# Mutations in a nanobody designed against an HPr domain-containing protein

The target is an HPr domain-containing protein from Bacillaceae.

Target sequence: MDNKLTFQLKVESQLRIDQVIKINQLSKSYDGKISLLTKNNSIINTANLPSLITYLLTVKNGHVLNINIEGPFPQLKQYDLEQICSSAVVRKSHPALQPAMKVKIQ

Starting nanobody, numbered sequentially along the chain: ELQLVESGGGLVQAGGSLTVSCAASGFTVRNSIMHWSRQAPGKERELVATIFPSGGTVYADTVKGRFTISRDNAKNTLYLQMNSLKPEDTAMYYCARIEEGPITKEYWGQGTQVTVSG

A model of the two together, with the target as the first chain:
């Protein structure tokens, strides 16, 4: 049965905001659900960005994420999550965050 | 056109205070997830503080209790009040907007430099 997968993923350092956004985008684009299971039995839907930011901002270095995936090809999503969490490089984003051209005024 | 313009950075003594600002246009700050991030030389950019449309705030442990994120909806401006500054707070500080949707997008300003001496 390829419709459910539960696993743990260790995060060596606090996730960056670009990683959090990629996790959120992965979840929103997935025809299924990707959830984090907290120690107090709460479930965080990774498609809910505010909940995801709050949780991931407050976890400690070396934290173990308990992840549940329900939907098609969950092993592919597991691989995608592992790649996102191991990424060390912040990617460029939308043009509004590009350096603005500075026009010199006499 | 969407713009984020940070200002207010500068040189400050350890233990001092500084407020940085982010003037926004092309969208409403109150309706957006807004955050401050920082990048020190040789380090990765890190999330410092987030304010949600609800008004809720979340802080990185390294700044909790010393920094306050806030907004002025009438001026469409985001703020970061930094107290009890330490040399390790030295970084380029970036204002950013997260736009939720089918594709989540992030927009950053050009940054303002904060340098803490001592």
């Amino acid at each position: 049965m390829d419709n459910k997968l539960t696993f743990q993923l260790k995060v060596e350092s606090q996730l960056r905001i670009d990683q959090v956004i990629k996790i959120n985008q992965l979840s929103k684009s997935y025809d299924g659900k990707i959830s984090l299971l907290t120690k107090n039995n709460s479930i965080i839907n990774t498609a809910n960005l505010p909940s995801l930011i709050t949780y991931l901002l407050t976890v400690k270095n070396g934290h173990v994420l308990n992840i549940n995936i329900e939907g098609p090809f969950p092993q592919l999503k597991q691989y995608d999550l592992e790649q996102i969490c191991s990424s060390a490089v912040v990617r460029k984003s939308h043009p509004a965050l590009q350096p603005a051209m500075k026009v010199k005024i006499q | 056109e969407l713009q984020l313009v940070e200002s207010g950075g500068g040189l400050v003594q350890a233990g001092g205070s500084l407020t940085v600002s982010c003037a926004a246009s092309g969208f409403t700050v109150r309706n957006s997830i807004m955050h401050w991030s920082r990048q020190a030389p040789g380090k990765e950019r890190e999330l410092v503080a987030t304010i949600f449309p609800s008004g809720g705030t979340v802080y990185a442990d390294t700044v909790k209790g010393r920094f306050t994120i806030s907004r002025d909806n009438a001026k469409n401006t985001l703020y970061l009040q930094m107290n009890s500054l330490k040399p390790e707070d030295t970084a380029m500080y970036y204002c950013a907007r997260i736009e939720e949707g089918p594709i989540t997008k992030e927009y950053w300003g050009q940054g303002t430099q904060v340098t803490v001496s001592g």

The structures and binding effects described here, however plausible, are computed rather than measured.

## 1. E100->D

The binder mutation E100->D, in CDR3, has a positive predicted effect. Aspartate, like glutamate, forms a salt bridge with target K28 and rests against target L49. The pose shifts, and binder P102 loses its backbone hydrogen bond to target Q25. The shorter acid may seat the loop better, but the contacts alone do not explain the gain. This candidate becomes the working design.

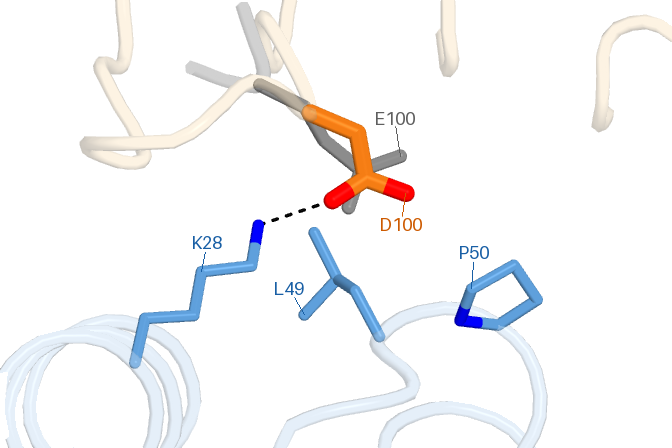
E100->D beside target K28, L49 and P50, with the old side chain in gray, the new one in orange and target residues in blue. Only one of the repeated predictions is pictured each time, with dashes for its possible hydrogen bonds; the description keeps to bonds found in a majority of the models.

## 2. Y59->I, I98->H and E106->Q

With Y59->I in CDR2 and I98->H and E106->Q in CDR3, the predicted effect is strongly negative. The candidate cannot be placed reliably, so its contacts are unknown. In the working design, I98 lies against target I17 and I21, E106 meets target I21, and Y59 has no persistent partner. Polar histidine may suit that hydrophobic patch poorly, although its effect is not isolated.

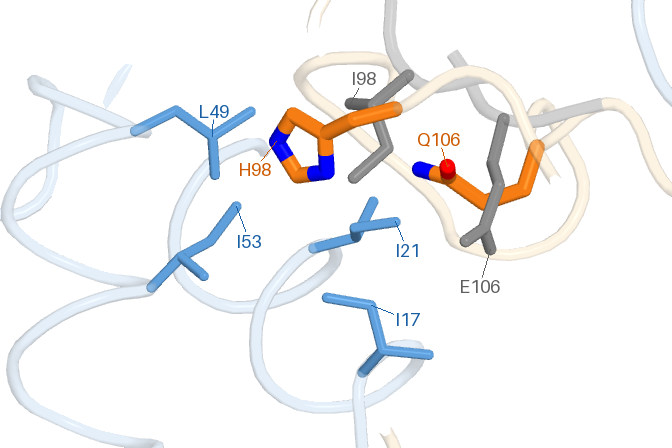
I98->H and E106->Q, superimposed on the working design's pose, near target I17, I21, L49 and I53.

## 3. I103->E and E106->L

Pairing I103->E with E106->L in CDR3 gives a positive predicted effect. Binder position 103 makes no lasting contact before or after. L106 keeps the contact with target I21 and adds target D18, while the shifted pose brings framework L47 against target Q14, with a backbone hydrogen bond. Leucine plausibly fits better than an acid beside an isoleucine and an aspartate, but the gain belongs to the pair. Both mutations are carried forward.

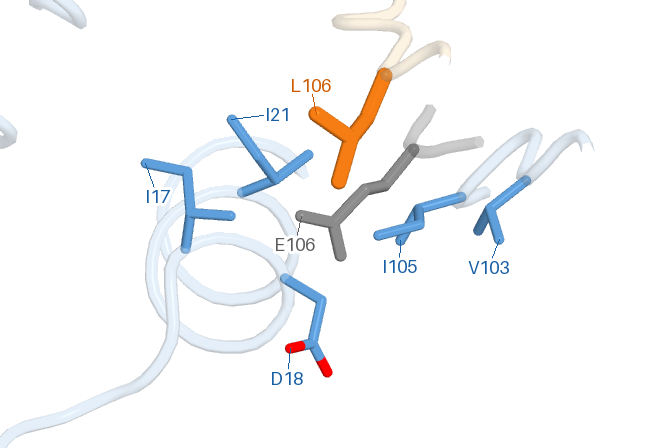
E106->L with target I17, D18 and I21.

## 4. S54->N

The predicted effect of S54->N in CDR2 is neutral. Neither small polar side chain engages the target consistently, which probably explains the tolerance. Binder L106 gains a contact with target I17 without evident benefit, and the working design keeps serine.

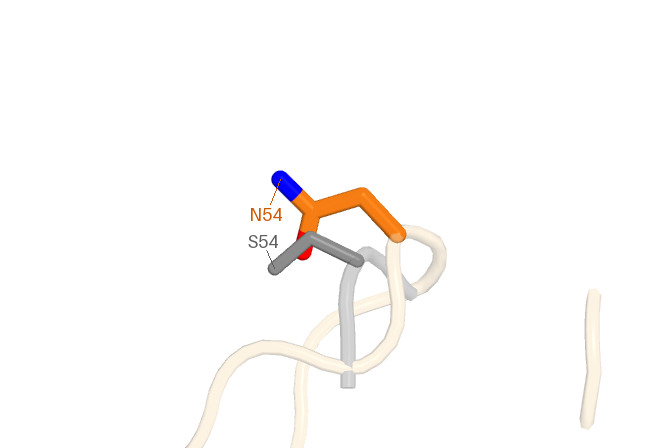
S54->N, with no target residue close enough to be drawn.

## 5. F52->I

F52->I in CDR2 has a large negative predicted effect. The phenylalanine ring spans target P50 and I53, whereas isoleucine reaches only P50. As the pose moves, binder L47 loses its interactions with target Q14, and binder L106 leaves target D18. Hydrophobicity alone seems insufficient here: this helical surface appears to need the reach of the ring. F52 stays.

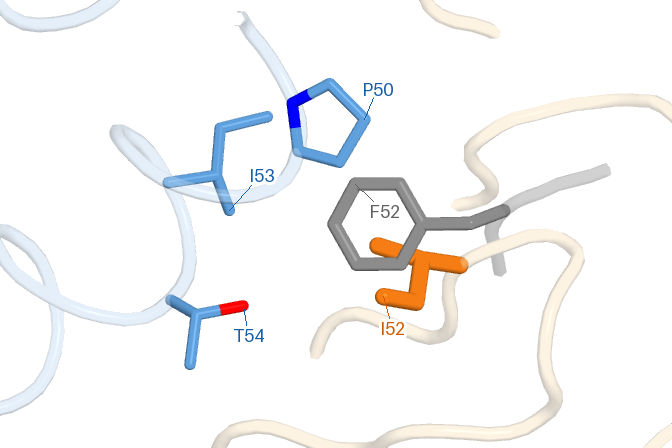
F52->I with target P50, I53 and T54.

## 6. H35->A, D100->N and Y107->K

This candidate combines H35->A in CDR1 with D100->N and Y107->K in CDR3, and the predicted effect is negative. Alanine gives up the histidine's contact with target I17. N100 remains beside target L49 but offers target K28 a hydrogen bond in place of a salt bridge. Binder position 107 has no stable contact in either form, and in the altered pose binder L47 no longer nestles against target Q14. Lost bulk and lost charge pairing could both contribute. None of the mutations is kept.

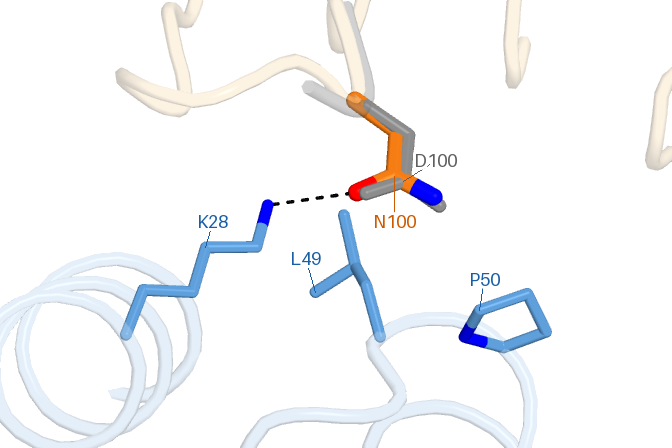
D100->N with target K28, L49 and P50.

## 7. V29->I

For V29->I in CDR1, the prediction is essentially unchanged. Neither residue stays in contact with the target, so the extra carbon presumably adds nothing to the interface. The candidate is not adopted.

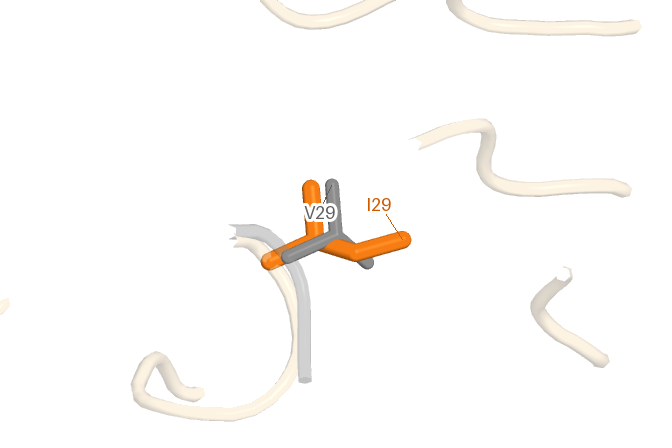
V29->I, with the earlier binder superimposed on the new pose and no target residue near enough to show.

## 8. D100->W, G101->Y and L106->E

Together, the CDR3 mutations D100->W, G101->Y and L106->E have a strongly negative predicted effect. W100 covers target L49 and P50, but a backbone hydrogen bond replaces the salt bridge to target K28. Y101 only grazes that lysine, losing glycine's backbone hydrogen bond, and E106 retains target I21 but not D18. The pose changes, separating binder L47 from target Q14 and binder T50 from target I53. Aromatic bulk seems a poor exchange for the polar fit around the lysine, though the acid at 106 may share responsibility. The working design stands.

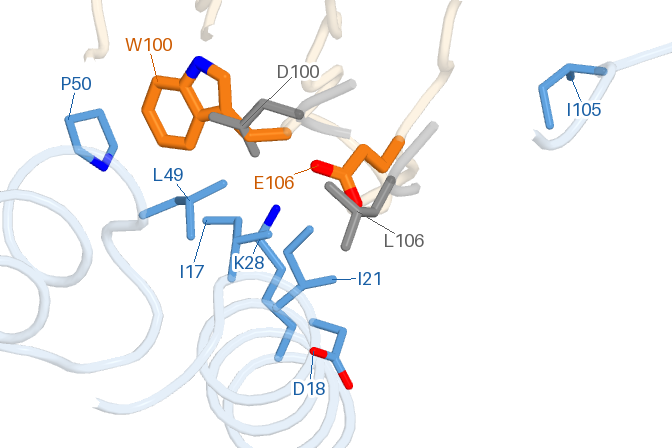
D100->W and L106->E with target I17, D18, I21, K28, L49 and P50.

## 9. D100->E, T104->V and L106->E

For D100->E, T104->V and L106->E in CDR3, the predicted effect is large and negative. E100 preserves the aspartate's contacts. V104 touches target I21 and Q25 but lacks threonine's hydrogen bonds to target N24, Q25 and K28. E106 still meets target I21 and now hydrogen-bonds to target S93 and the backbone of H94. Meanwhile binder H35 parts from target I17, and binder L47 from target Q14, suggesting that the new pose gains contacts at the expense of established ones. The candidate is set aside.

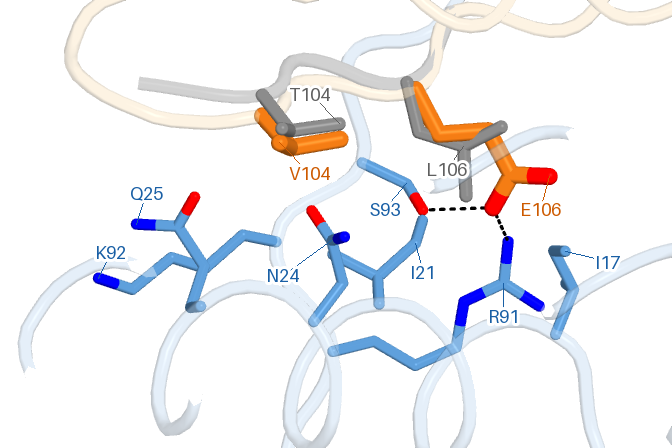
T104->V and L106->E near target I21, N24, Q25 and S93, with the earlier binder superimposed on the new pose.

## 10. D100->W, T104->Y and L106->F

Introducing D100->W, T104->Y and L106->F into CDR3 has a strongly negative predicted effect. No dependable pose emerges, so any explanation is tentative. The mutations remove the acid that pairs with target K28 and may crowd the target helix around I21 and Q25 with large rings. None is retained.

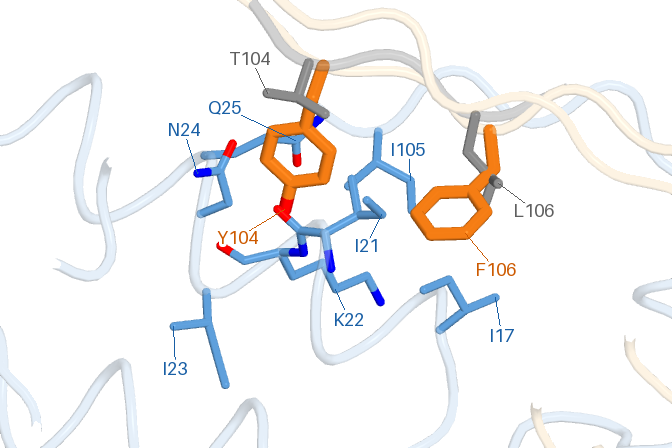
T104->Y and L106->F, superimposed on the working design's pose, near target I17, I21, N24 and Q25.

## 11. I33->V

I33->V in CDR1 is neutral in its predicted effect. Isoleucine leans on target L49, while the shorter valine only brushes target I53. Binder T104 now reaches target L49 and framework E44 settles against target R16, which may offset the loss. The working design keeps I33.

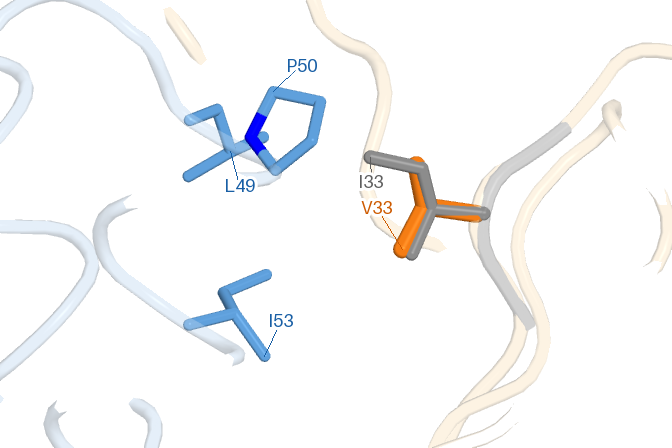
I33->V with target L49, P50 and I53.

## 12. I33->M

With I33->M, the predicted effect is again negligible. Flexible methionine retains target L49 and extends to P50, and binder E44 comes against target R16. These added contacts bring no clear gain, and the position appears to accept hydrophobic residues of several sizes. I33 remains.

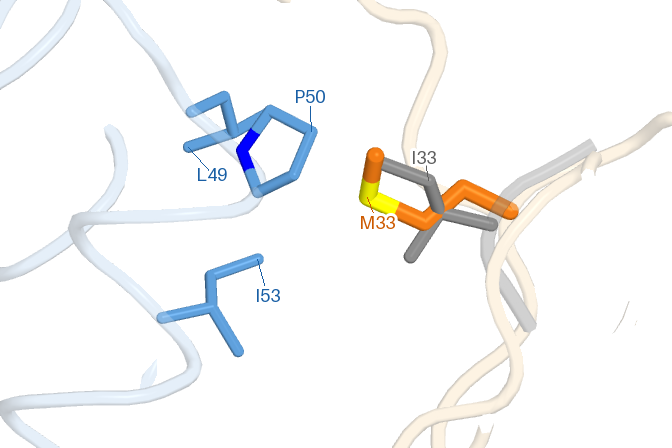
I33->M with target L49, P50 and I53.

## 13. V29->I, G56->R and T104->V

Combining V29->I in CDR1, G56->R in CDR2 and T104->V in CDR3 yields a positive predicted effect. I29, neutral on its own in candidate 7, still has no regular partner. R56 forms a hydrogen bond to target T54 that glycine did not make. V104 gives up hydrogen bonds to target N24 and K28, but keeps the backbone bond to Q25 and fits among I21, Q25 and L49. Binder P102 regains its backbone bond to target Q25, and binder L106 adds target I17.

The gain may reflect arginine's reach, valine's nonpolar fit or both. The same valine appeared in candidate 9, which shows why a mutation cannot be judged from one combination. All three mutations enter the working design.

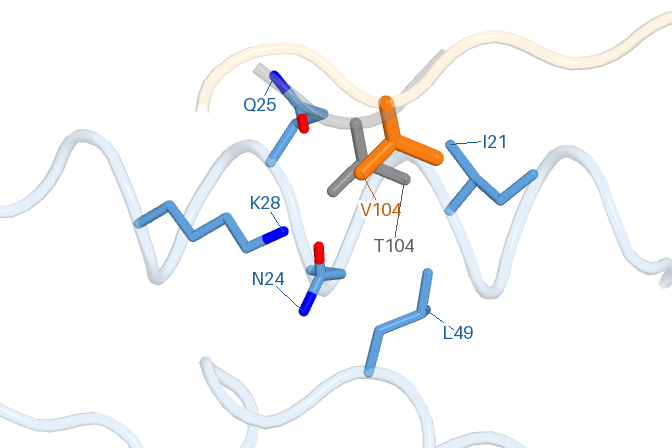
T104->V with target I21, N24, Q25, K28 and L49.

## 14. G101->Y and L106->F

The predicted effect of G101->Y with L106->F in CDR3 is strongly negative. Tyrosine loses glycine's backbone hydrogen bond to target K28 and finds no lasting substitute. F106 keeps target I17 and I21 but loses D18. In the shifted pose, binder L47 no longer rests against target Q14, and binder P102 loses its bond to target Q25. Glycine may permit a loop shape that tyrosine disfavors, consistent with candidate 8, although neither candidate isolates it. Both mutations are dropped.

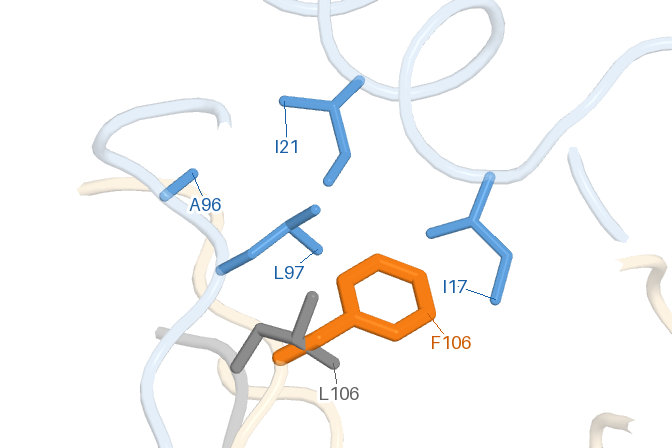
L106->F near target I17, I21, A96 and L97, with the earlier binder superimposed on the new pose.

## 15. D100->E and V104->T

D100->E and V104->T restore two starting residues in CDR3, with a negative predicted effect. E100 keeps target L49 but loses the salt bridge to K28. T104 recovers hydrogen bonds to target N24 and K28 while giving up valine's close fit against Q25 and L49. The pose shifts, binder D61 leaves target K60, and the bond from binder P102 to target Q25 disappears. The recovered hydrogen bonds apparently do not compensate, and the working design is unchanged.

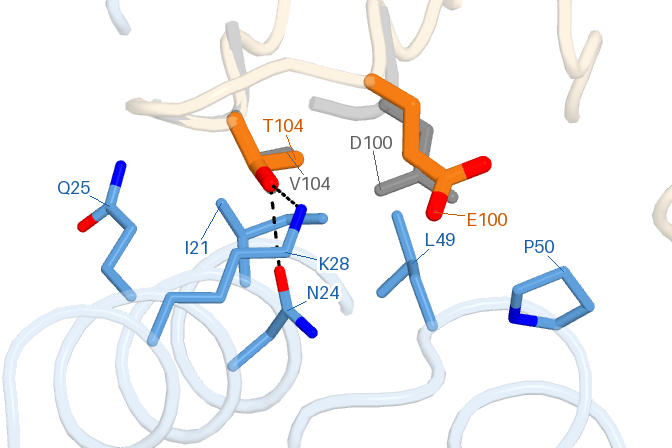
V104->T and D100->E near target N24, Q25, K28 and L49, with the earlier binder superimposed on the new pose.

## 16. D100->E, V104->T and K105->T

When D100->E and V104->T are joined by K105->T, the predicted effect is also negative. Binder position 105 has no sustained contact as either residue. T104 makes the same exchange as in candidate 15, and binder P102 again loses its bond to target Q25. Here E100 keeps the salt bridge to target K28, so loss of that bridge cannot explain both results. A poorer fit of the loop near target Q25 is a likelier shared cause. The mutations are not adopted.

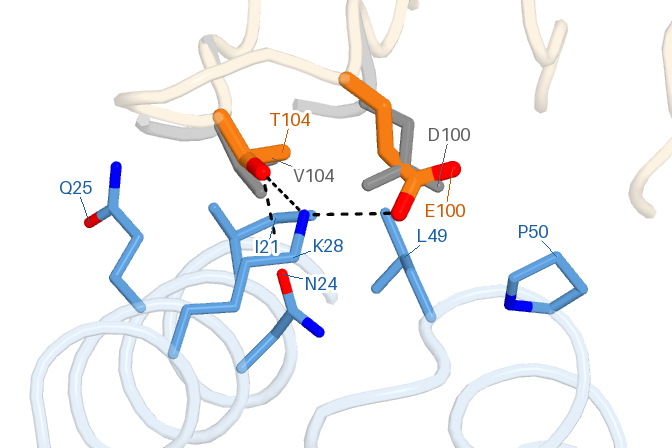
V104->T and D100->E near target I21, Q25, K28 and L49, with the earlier binder overlaid on the new pose.

## What the predictions favor

Candidate 13 is the best design overall, with a confidently modelled interface and a large positive predicted effect relative to the start. It carries V29->I, G56->R, E100->D, I103->E, T104->V and E106->L.

Final sequence: ELQLVESGGGLVQAGGSLTVSCAASGFTIRNSIMHWSRQAPGKERELVATIFPSGRTVYADTVKGRFTISRDNAKNTLYLQMNSLKPEDTAMYYCARIEDGPEVKLYWGQGTQVTVSG

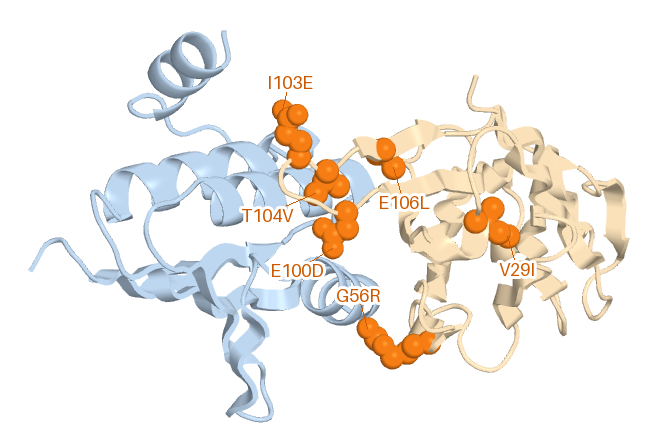
The final complex, with the target in pale blue, the binder in pale orange and side chains that differ from the start as orange spheres.

The predictions favor a binder that covers the target's hydrophobic helical surface. Aliphatic I98, V104 and L106 gather around target I21, with binder H35 and W108 against target I17. Aromatic F52 spans target P50 and I53, while binder I33, L47, T50 and V58 extend the coverage across target L49, I53 and L57. Polar contacts complete the fit: a short acid at 100 pairs with target K28, G101 and P102 make backbone hydrogen bonds to target K28 and Q25, and E44 and R56 reach target R16 and T54. The preferences for F52 and D100 rest on single mutations, whereas those for R56, V104 and L106 come only from combinations.

Conservative changes at binder positions 29, 33 and 54 make little predicted difference. The predictions disfavor replacing the ring at 52 with isoleucine, as well as combinations that remove the charge at 100, put polar residues at 98 or 106, or introduce large aromatic side chains at 100, 101, 104 or 106.